# Fitting a helical minibinder to a sheet on 3-hydroxyacyl-CoA dehydrogenase

An exposed β-sheet poses a mixed chemical problem: a binder has to cover nonpolar side chains while accommodating the charges and backbone groups around them. The site on this 3-hydroxyacyl-CoA dehydrogenase, from an unclassified Curtobacterium, is mostly strand, with aliphatic residues set among arginines, histidines and a glutamate.

Target sequence: MKGARVAEEAHRIDDDEGPEREVVRLVPAPVPTDAHDTARALGLCVAEVLTGAREVDSIARWITDEVHRHLQQRAAVAARSRQVGGRAPARALMRVGSVLVCRPADGVAEATVIVHTRSHARAVALRLEERQGRWRATAVGVL

The starting minibinder has 73 residues and meets the site mainly through its first two helices.

Starting sequence: SKAEKRKQLSEIIDALYESAKDKEITTEEFKLVARVVIKSNFDVDLFIEMIRENFSDDELTKRLVKIIRKEAQ

The predicted pose of the binder on its target:
Amino acid sequence: MKGARVAEEAHRIDDDEGPEREVVRLVPAPVPTDAHDTARALGLCVAEVLTGAREVDSIARWITDEVHRHLQQRAAVAARSRQVGGRAPARALMRVGSVLVCRPADGVAEATVIVHTRSHARAVALRLEERQGRWRATAVGVL
Amino acid sequence: SKAEKRKQLSEIIDALYESAKDKEITTEEFKLVARVVIKSNFDVDLFIEMIRENFSDDELTKRLVKIIRKEAQ
């Protein structure tokens, strides 16, 4: 048999075997495979990030670096506002309302996800792009 | 159904209204929403009417309506 390891190249092989496999999963249920379910899951997760209930890193596999930076900035602003007001991160239940999705091009989806708290509705706007059977957010607007 | 789509538009309008109280709605953010509404076979004239009915800031309303009309072309 082959006596030697088949090691093509050593780009972070030993140290990074973890990151590509499964850093964080968005939901305990089956991984979303279509744009609608991906948008719904991400919309809820984004809303949770802004309330302090979820870390941005927990969805890193589902967003680009640019979206990650944007959400981190928005989350930091929101956290400072809560701190000034003496409020803890919200434990309020969040519920997904409407999920609207369109497909302007092959491999591209645009979505608006409405997320409710007790007293407010929030819109999360997403642009998703598909790669090798998986959707990632390439733009986000939190309204 | 028509009633369900109207409810969905109401949810969008409510979210936009809440956002406008706290910050300016950017053209980029609203464009994403408008594109989805237009491409999802919603009644665009109804969407515009609901924006006019729910927003009192005349300049904001004109800006949002202009974006919707450009995206609908």

Nothing here is measured: the structures are computed, and every effect on binding is a judgment drawn from a model's rating of the predicted interface. Each mutant is built on the best design so far, called the baseline, and compared with it.

## Helix 2 and the end of helix 1

The first mutation is L to R at position 32, where the helix 2 leucine rests on target A125. It is predicted to be advantageous, and R32 enters the baseline. The arginine still lies against A125, while binder I12 now reaches target L100, binder V33 reaches target T112, and binder S19 hydrogen-bonds to the backbone of target L143. Arginine's long stem may preserve the packing while the helices settle more closely.

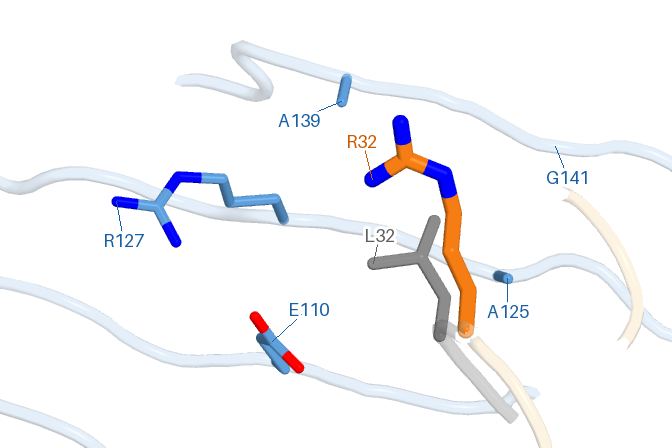
L to R at position 32 near target E110, A125 and R127, with the old side chain gray, the new one orange and target residues blue. Each close-up shows one of several predicted models, with close polar atoms joined by dashes; the text counts only contacts that most of the models share.

Two helix 1 mutations come together: E to D at position 18 and D to I at position 22. The glutamate lies against target H120, and the aspartate at 22 has no steady partner. This mutant is more likely to bind, by the model, and both mutations are carried forward. D18 keeps H120 and adds a hydrogen bond to the backbone of target A121, whereas I22 only grazes target R122. The shorter acid plausibly suits that backbone better, though the pair does not separate the contributions.

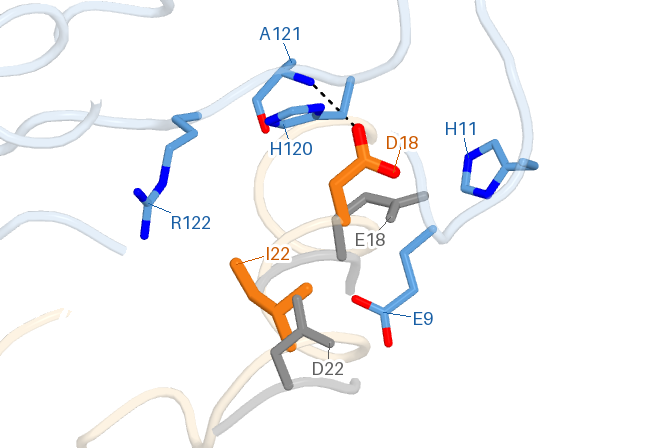
E to D at position 18 and D to I at position 22, with target H120, A121 and R122.

On helix 2, R to Y at position 32 accompanies V to I at position 36. The arginine covers target A125, and the valine sits on target L100, E110 and A111. The result is a large predicted loss. Y32 touches E110 and A125 and hydrogen-bonds to the target backbone at A111 and L126, while I36 keeps the valine's partners. However, the binder shifts and its V33 leaves target T112. Extra bulk at either position may upset the fit.

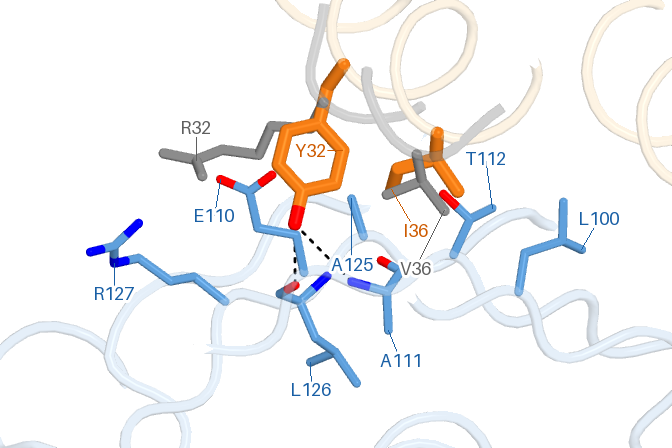
R to Y at position 32 and V to I at position 36, with target L100, E110, A111 and A125.

## Along helix 1

The next mutant combines A to L at position 15 with K to Y at position 21. The alanine nestles against target A121, R122 and A123, and the lysine makes no lasting contact. The pair is predicted to be very harmful. L15 gives up A121, the pose moves, and binder E11 loses its hydrogen bonds to target S98. Since Y21 also finds no partner, crowding at 15 is the likelier cause.

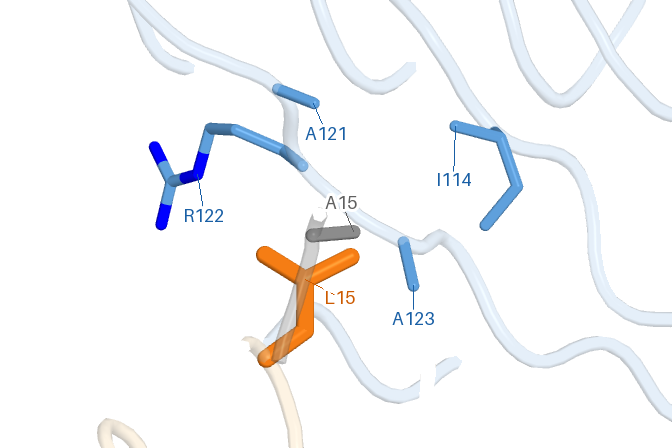
A to L at position 15, with target I114, A121, R122 and A123.

A to I at position 15 alters that same contact with target A121 to A123, this time alone. It is predicted to be damaging. Isoleucine additionally reaches target I114 and L143, but the binder moves and its E11 no longer bonds to the backbone of target S98. A branched side chain seems to take more room than the helix can spare here.

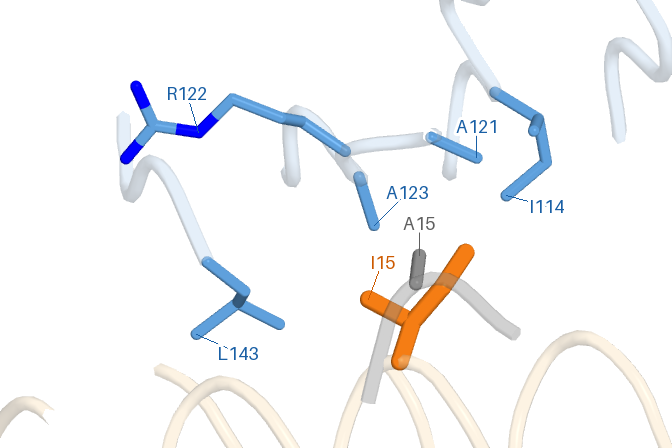
A to I at position 15, with target I114, A121, A123 and L143.

With I to F at position 12, a ring replaces a side chain lying on target L100 and I114. The mutant is less likely to bind, by the model. F12 keeps I114 and trades L100 for target T112 and A123, while binder S19 and E29 lose contacts with target L143. The ring may disturb how both helices sit.

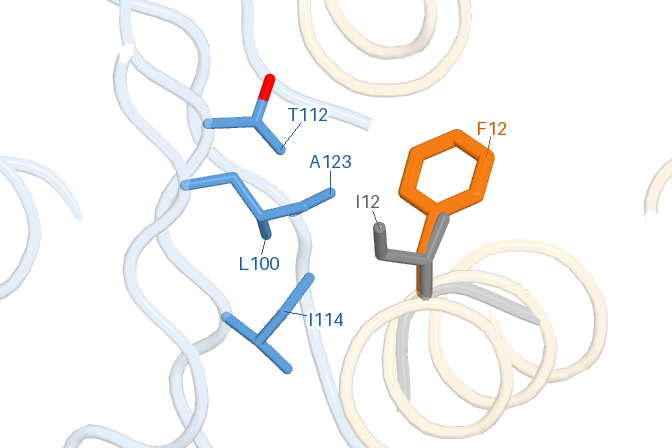
I to F at position 12, with target L100, T112, I114 and A123.

Q to W at position 8 changes a residue that leans on target S98 and L100. A large loss is predicted. Tryptophan touches the same residues, binder I12 slips off L100, and binder E29 gains a salt bridge with target R74. These modest changes do not explain so steep a drop.

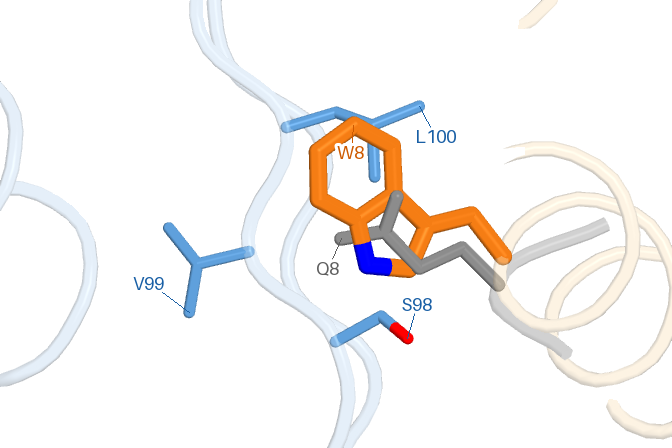
Q to W at position 8, with target S98, V99 and L100.

K to D at position 21 reverses the charge of a residue with no steady hold on the target. This is predicted to be harmless, with no clear gain, so the baseline keeps lysine. D21 has no partner either, which probably accounts for the tolerance. The salt bridge from binder E29 to target R74 appears here too.

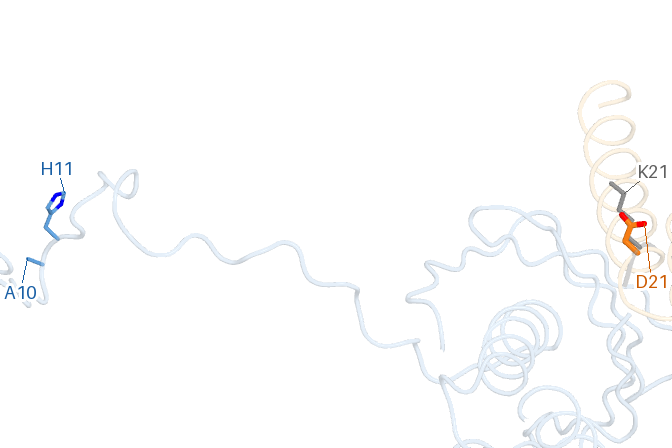
K to D at position 21, with target A10 and H11.

L to M at position 16 is paired with D to N at position 18. The leucine just brushes target L143, and the aspartate holds target H120 and the A121 backbone. The combination is predicted to be harmful. M16 and binder I25 now pack against L143, but N18 loses the hydrogen bond and only skims H120 and A121. A carboxylate may suit this spot better than an amide, although methionine could share the blame.

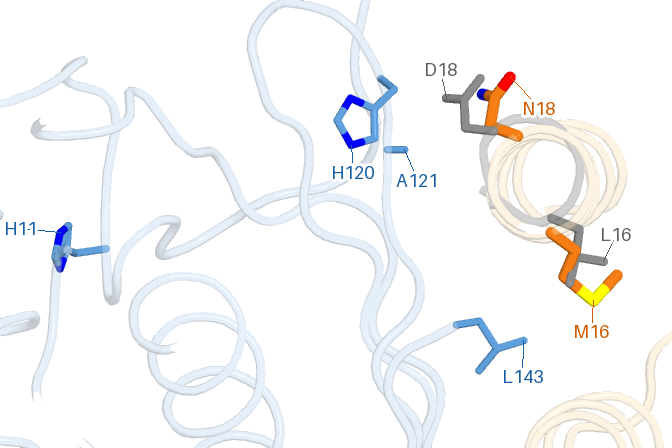
L to M at position 16 and D to N at position 18, with target H120, A121 and L143.

## Across the central strands

A to S at position 15 comes with V to I at position 36. The alanine faces target A121 to A123, and the valine covers target L100, E110 and A111. By the model, this mutant is far less likely to bind. S15 retains its neighbors, but I36 exchanges L100 for target V101 and the pose shifts. Binder E11 loses its hydrogen bond to target H116, and binder I12 and V33 come off target I114 and T112. Both mutants carrying I36 shift and lose the T112 contact, which casts suspicion on it without isolating it.

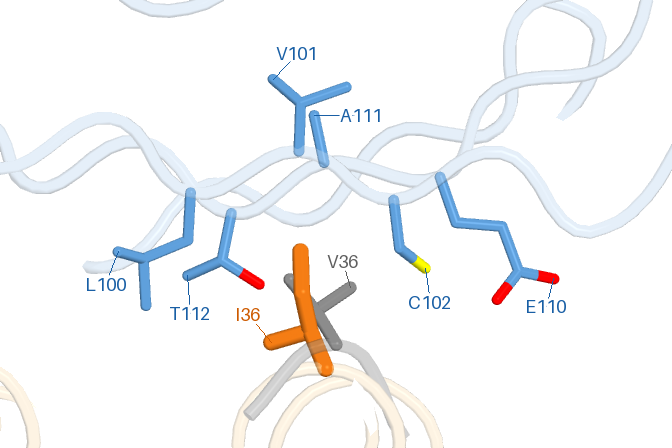
V to I at position 36, with target L100, V101, E110 and A111.

S to L at position 40 replaces a helix 2 serine that hydrogen-bonds to the backbone of target V101. The mutation is predicted to be helpful and joins the baseline. L40 spreads over target L100, V101 and C102; binder I12 lets go of L100, and binder E29 pairs with target R74. Burying this nonpolar patch appears to be worth more than the serine's hydrogen bond.

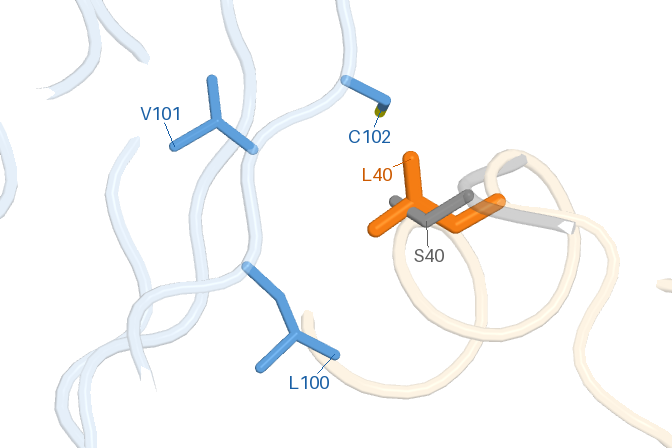
S to L at position 40, with target L100, V101 and C102.

## Around target S98 and H116

E to F at position 11 is combined with F to N at position 30. The glutamate hydrogen-bonds to target H116 and to both side chain and backbone of target S98, and it lies against target I114. The phenylalanine at 30 hardly reaches target L143. The mutant is predicted to be severely damaging. The model cannot place it reliably, so its contacts are unknown. F11 cannot supply the glutamate's hydrogen bonds, and N30 might weaken the binder's own core.

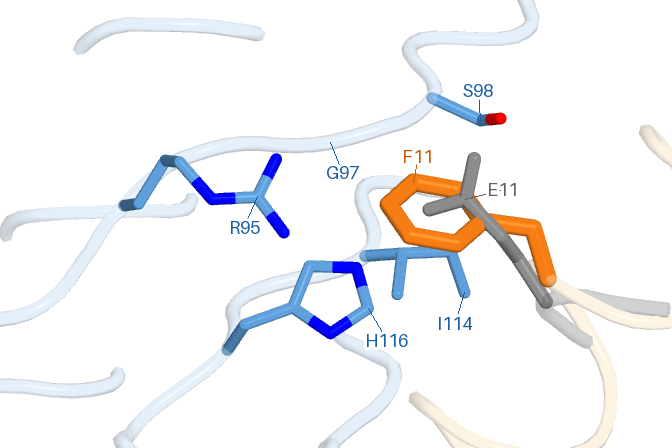
E to F at position 11, laid onto the earlier design's pose, with target S98, I114 and H116.

Another pair is E to T at position 11 and K to E at position 23. The glutamate bridges target S98 and H116, while the loop lysine lies against the like-charged target R74. This brings a large predicted loss. E23 forms salt bridges with target R74 and R122, and T11 keeps I114 and a hydrogen bond to S98, but loses H116 and the S98 backbone. The new charge pairs look favorable, so the likelier culprit is threonine's short reach.

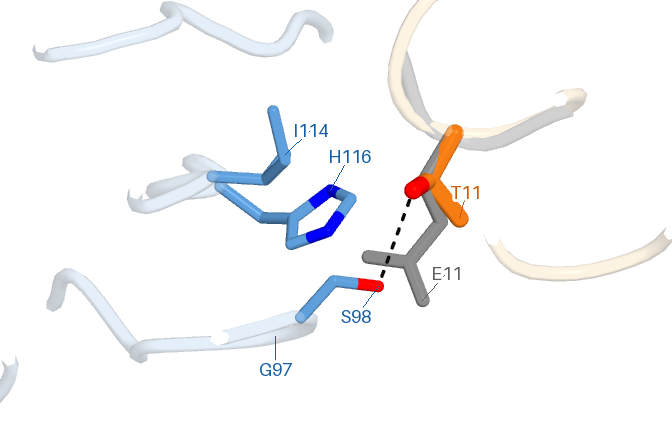
E to T at position 11, with target S98, I114 and H116.

## Around target L143, R74 and R122

V to A at position 33 trims a side chain seated on target T112 and L143. It is predicted to be strongly damaging. Alanine makes only glancing contact with these residues and target A125, and binder Q8 leaves target S98. The missing methyl groups probably leave a gap under helix 2.

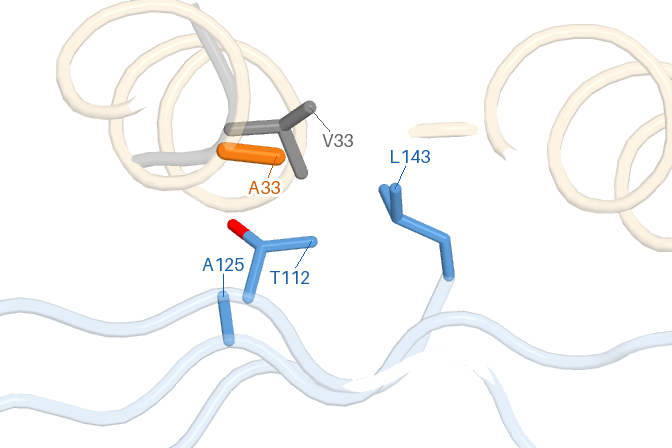
V to A at position 33, with target T112, A125 and L143.

E to D at position 29 shortens a residue that pairs with target R74 and touches target L143. The change is predicted to be tolerated, without improvement, and glutamate stays. D29 loses the salt bridge but packs on target G141 and L143, suggesting that the charge pair is dispensable.

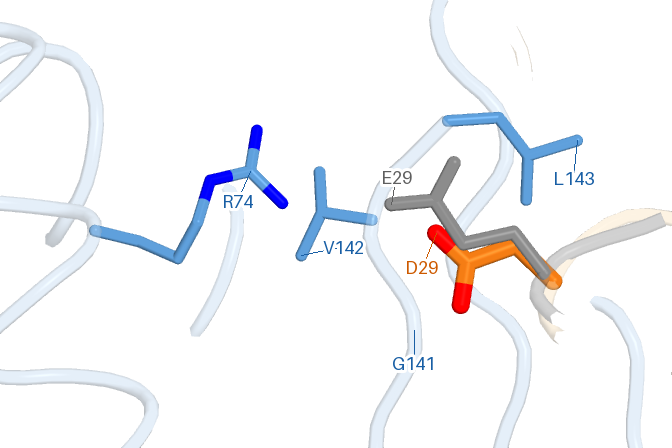
E to D at position 29, with target R74, G141 and L143.

I to T at position 22 changes the side chain that grazes target R122. The model finds binding about equally likely, and the baseline is unchanged. T22 has no steady contact, so isoleucine's packing seems to matter little. This points toward D18 as the source of their joint predicted gain, though removing the original acid at 22 could also have helped.

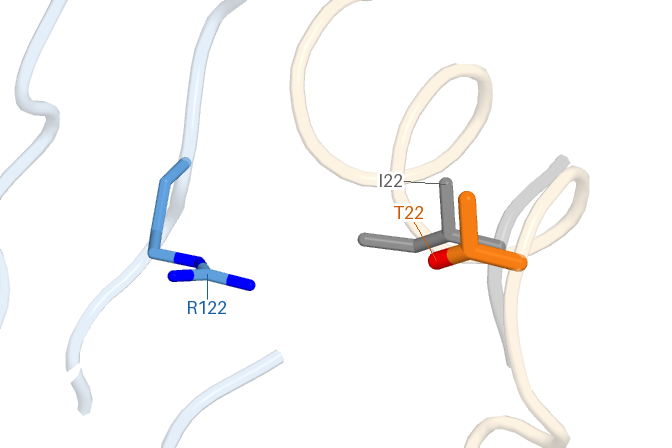
I to T at position 22, with target R122.

## What the target asks of a binder

The best design carries D18, I22, R32 and L40. Its modelled interface is confident, and it is far more likely to bind than the starting design, by the model.

Final sequence: SKAEKRKQLSEIIDALYDSAKIKEITTEEFKRVARVVIKLNFDVDLFIEMIRENFSDDELTKRLVKIIRKEAQ

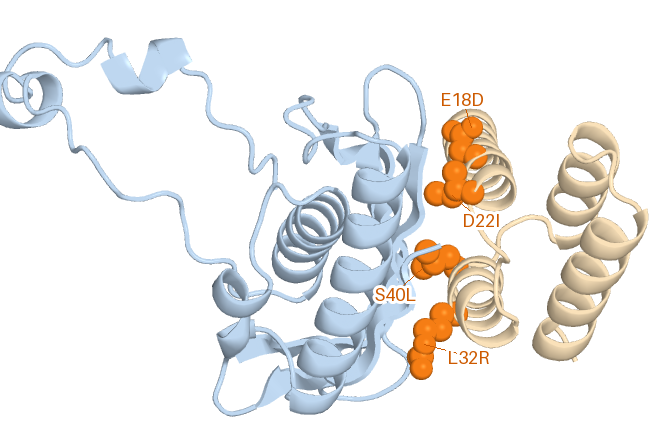
The whole final complex, with the target pale blue, the binder pale orange and side chains that differ from the start as orange spheres.

The predictions favor closely sized side chains over the sheet. On helix 2, that means valine at 33 against target T112 and L143, leucine at 40 over target L100 to C102, arginine at 32 on target A125, and probably valine at 36. On helix 1, they favor alanine at 15 against target A121 to A123, with glutamine at 8 and isoleucine at 12.

The preferred polar anchors, inferred from paired mutations, are glutamate at 11 for target S98 and H116, and aspartate at 18 for target H120 and the A121 backbone. Positions 21, 22 and 29 accept some variation, and salt bridges to target R74 seem to offer little. The predictions argue against aromatic rings at 8 and 12, extra bulk at 15, shrinking 33, and adding contacts at the cost of moving the helices off their anchors.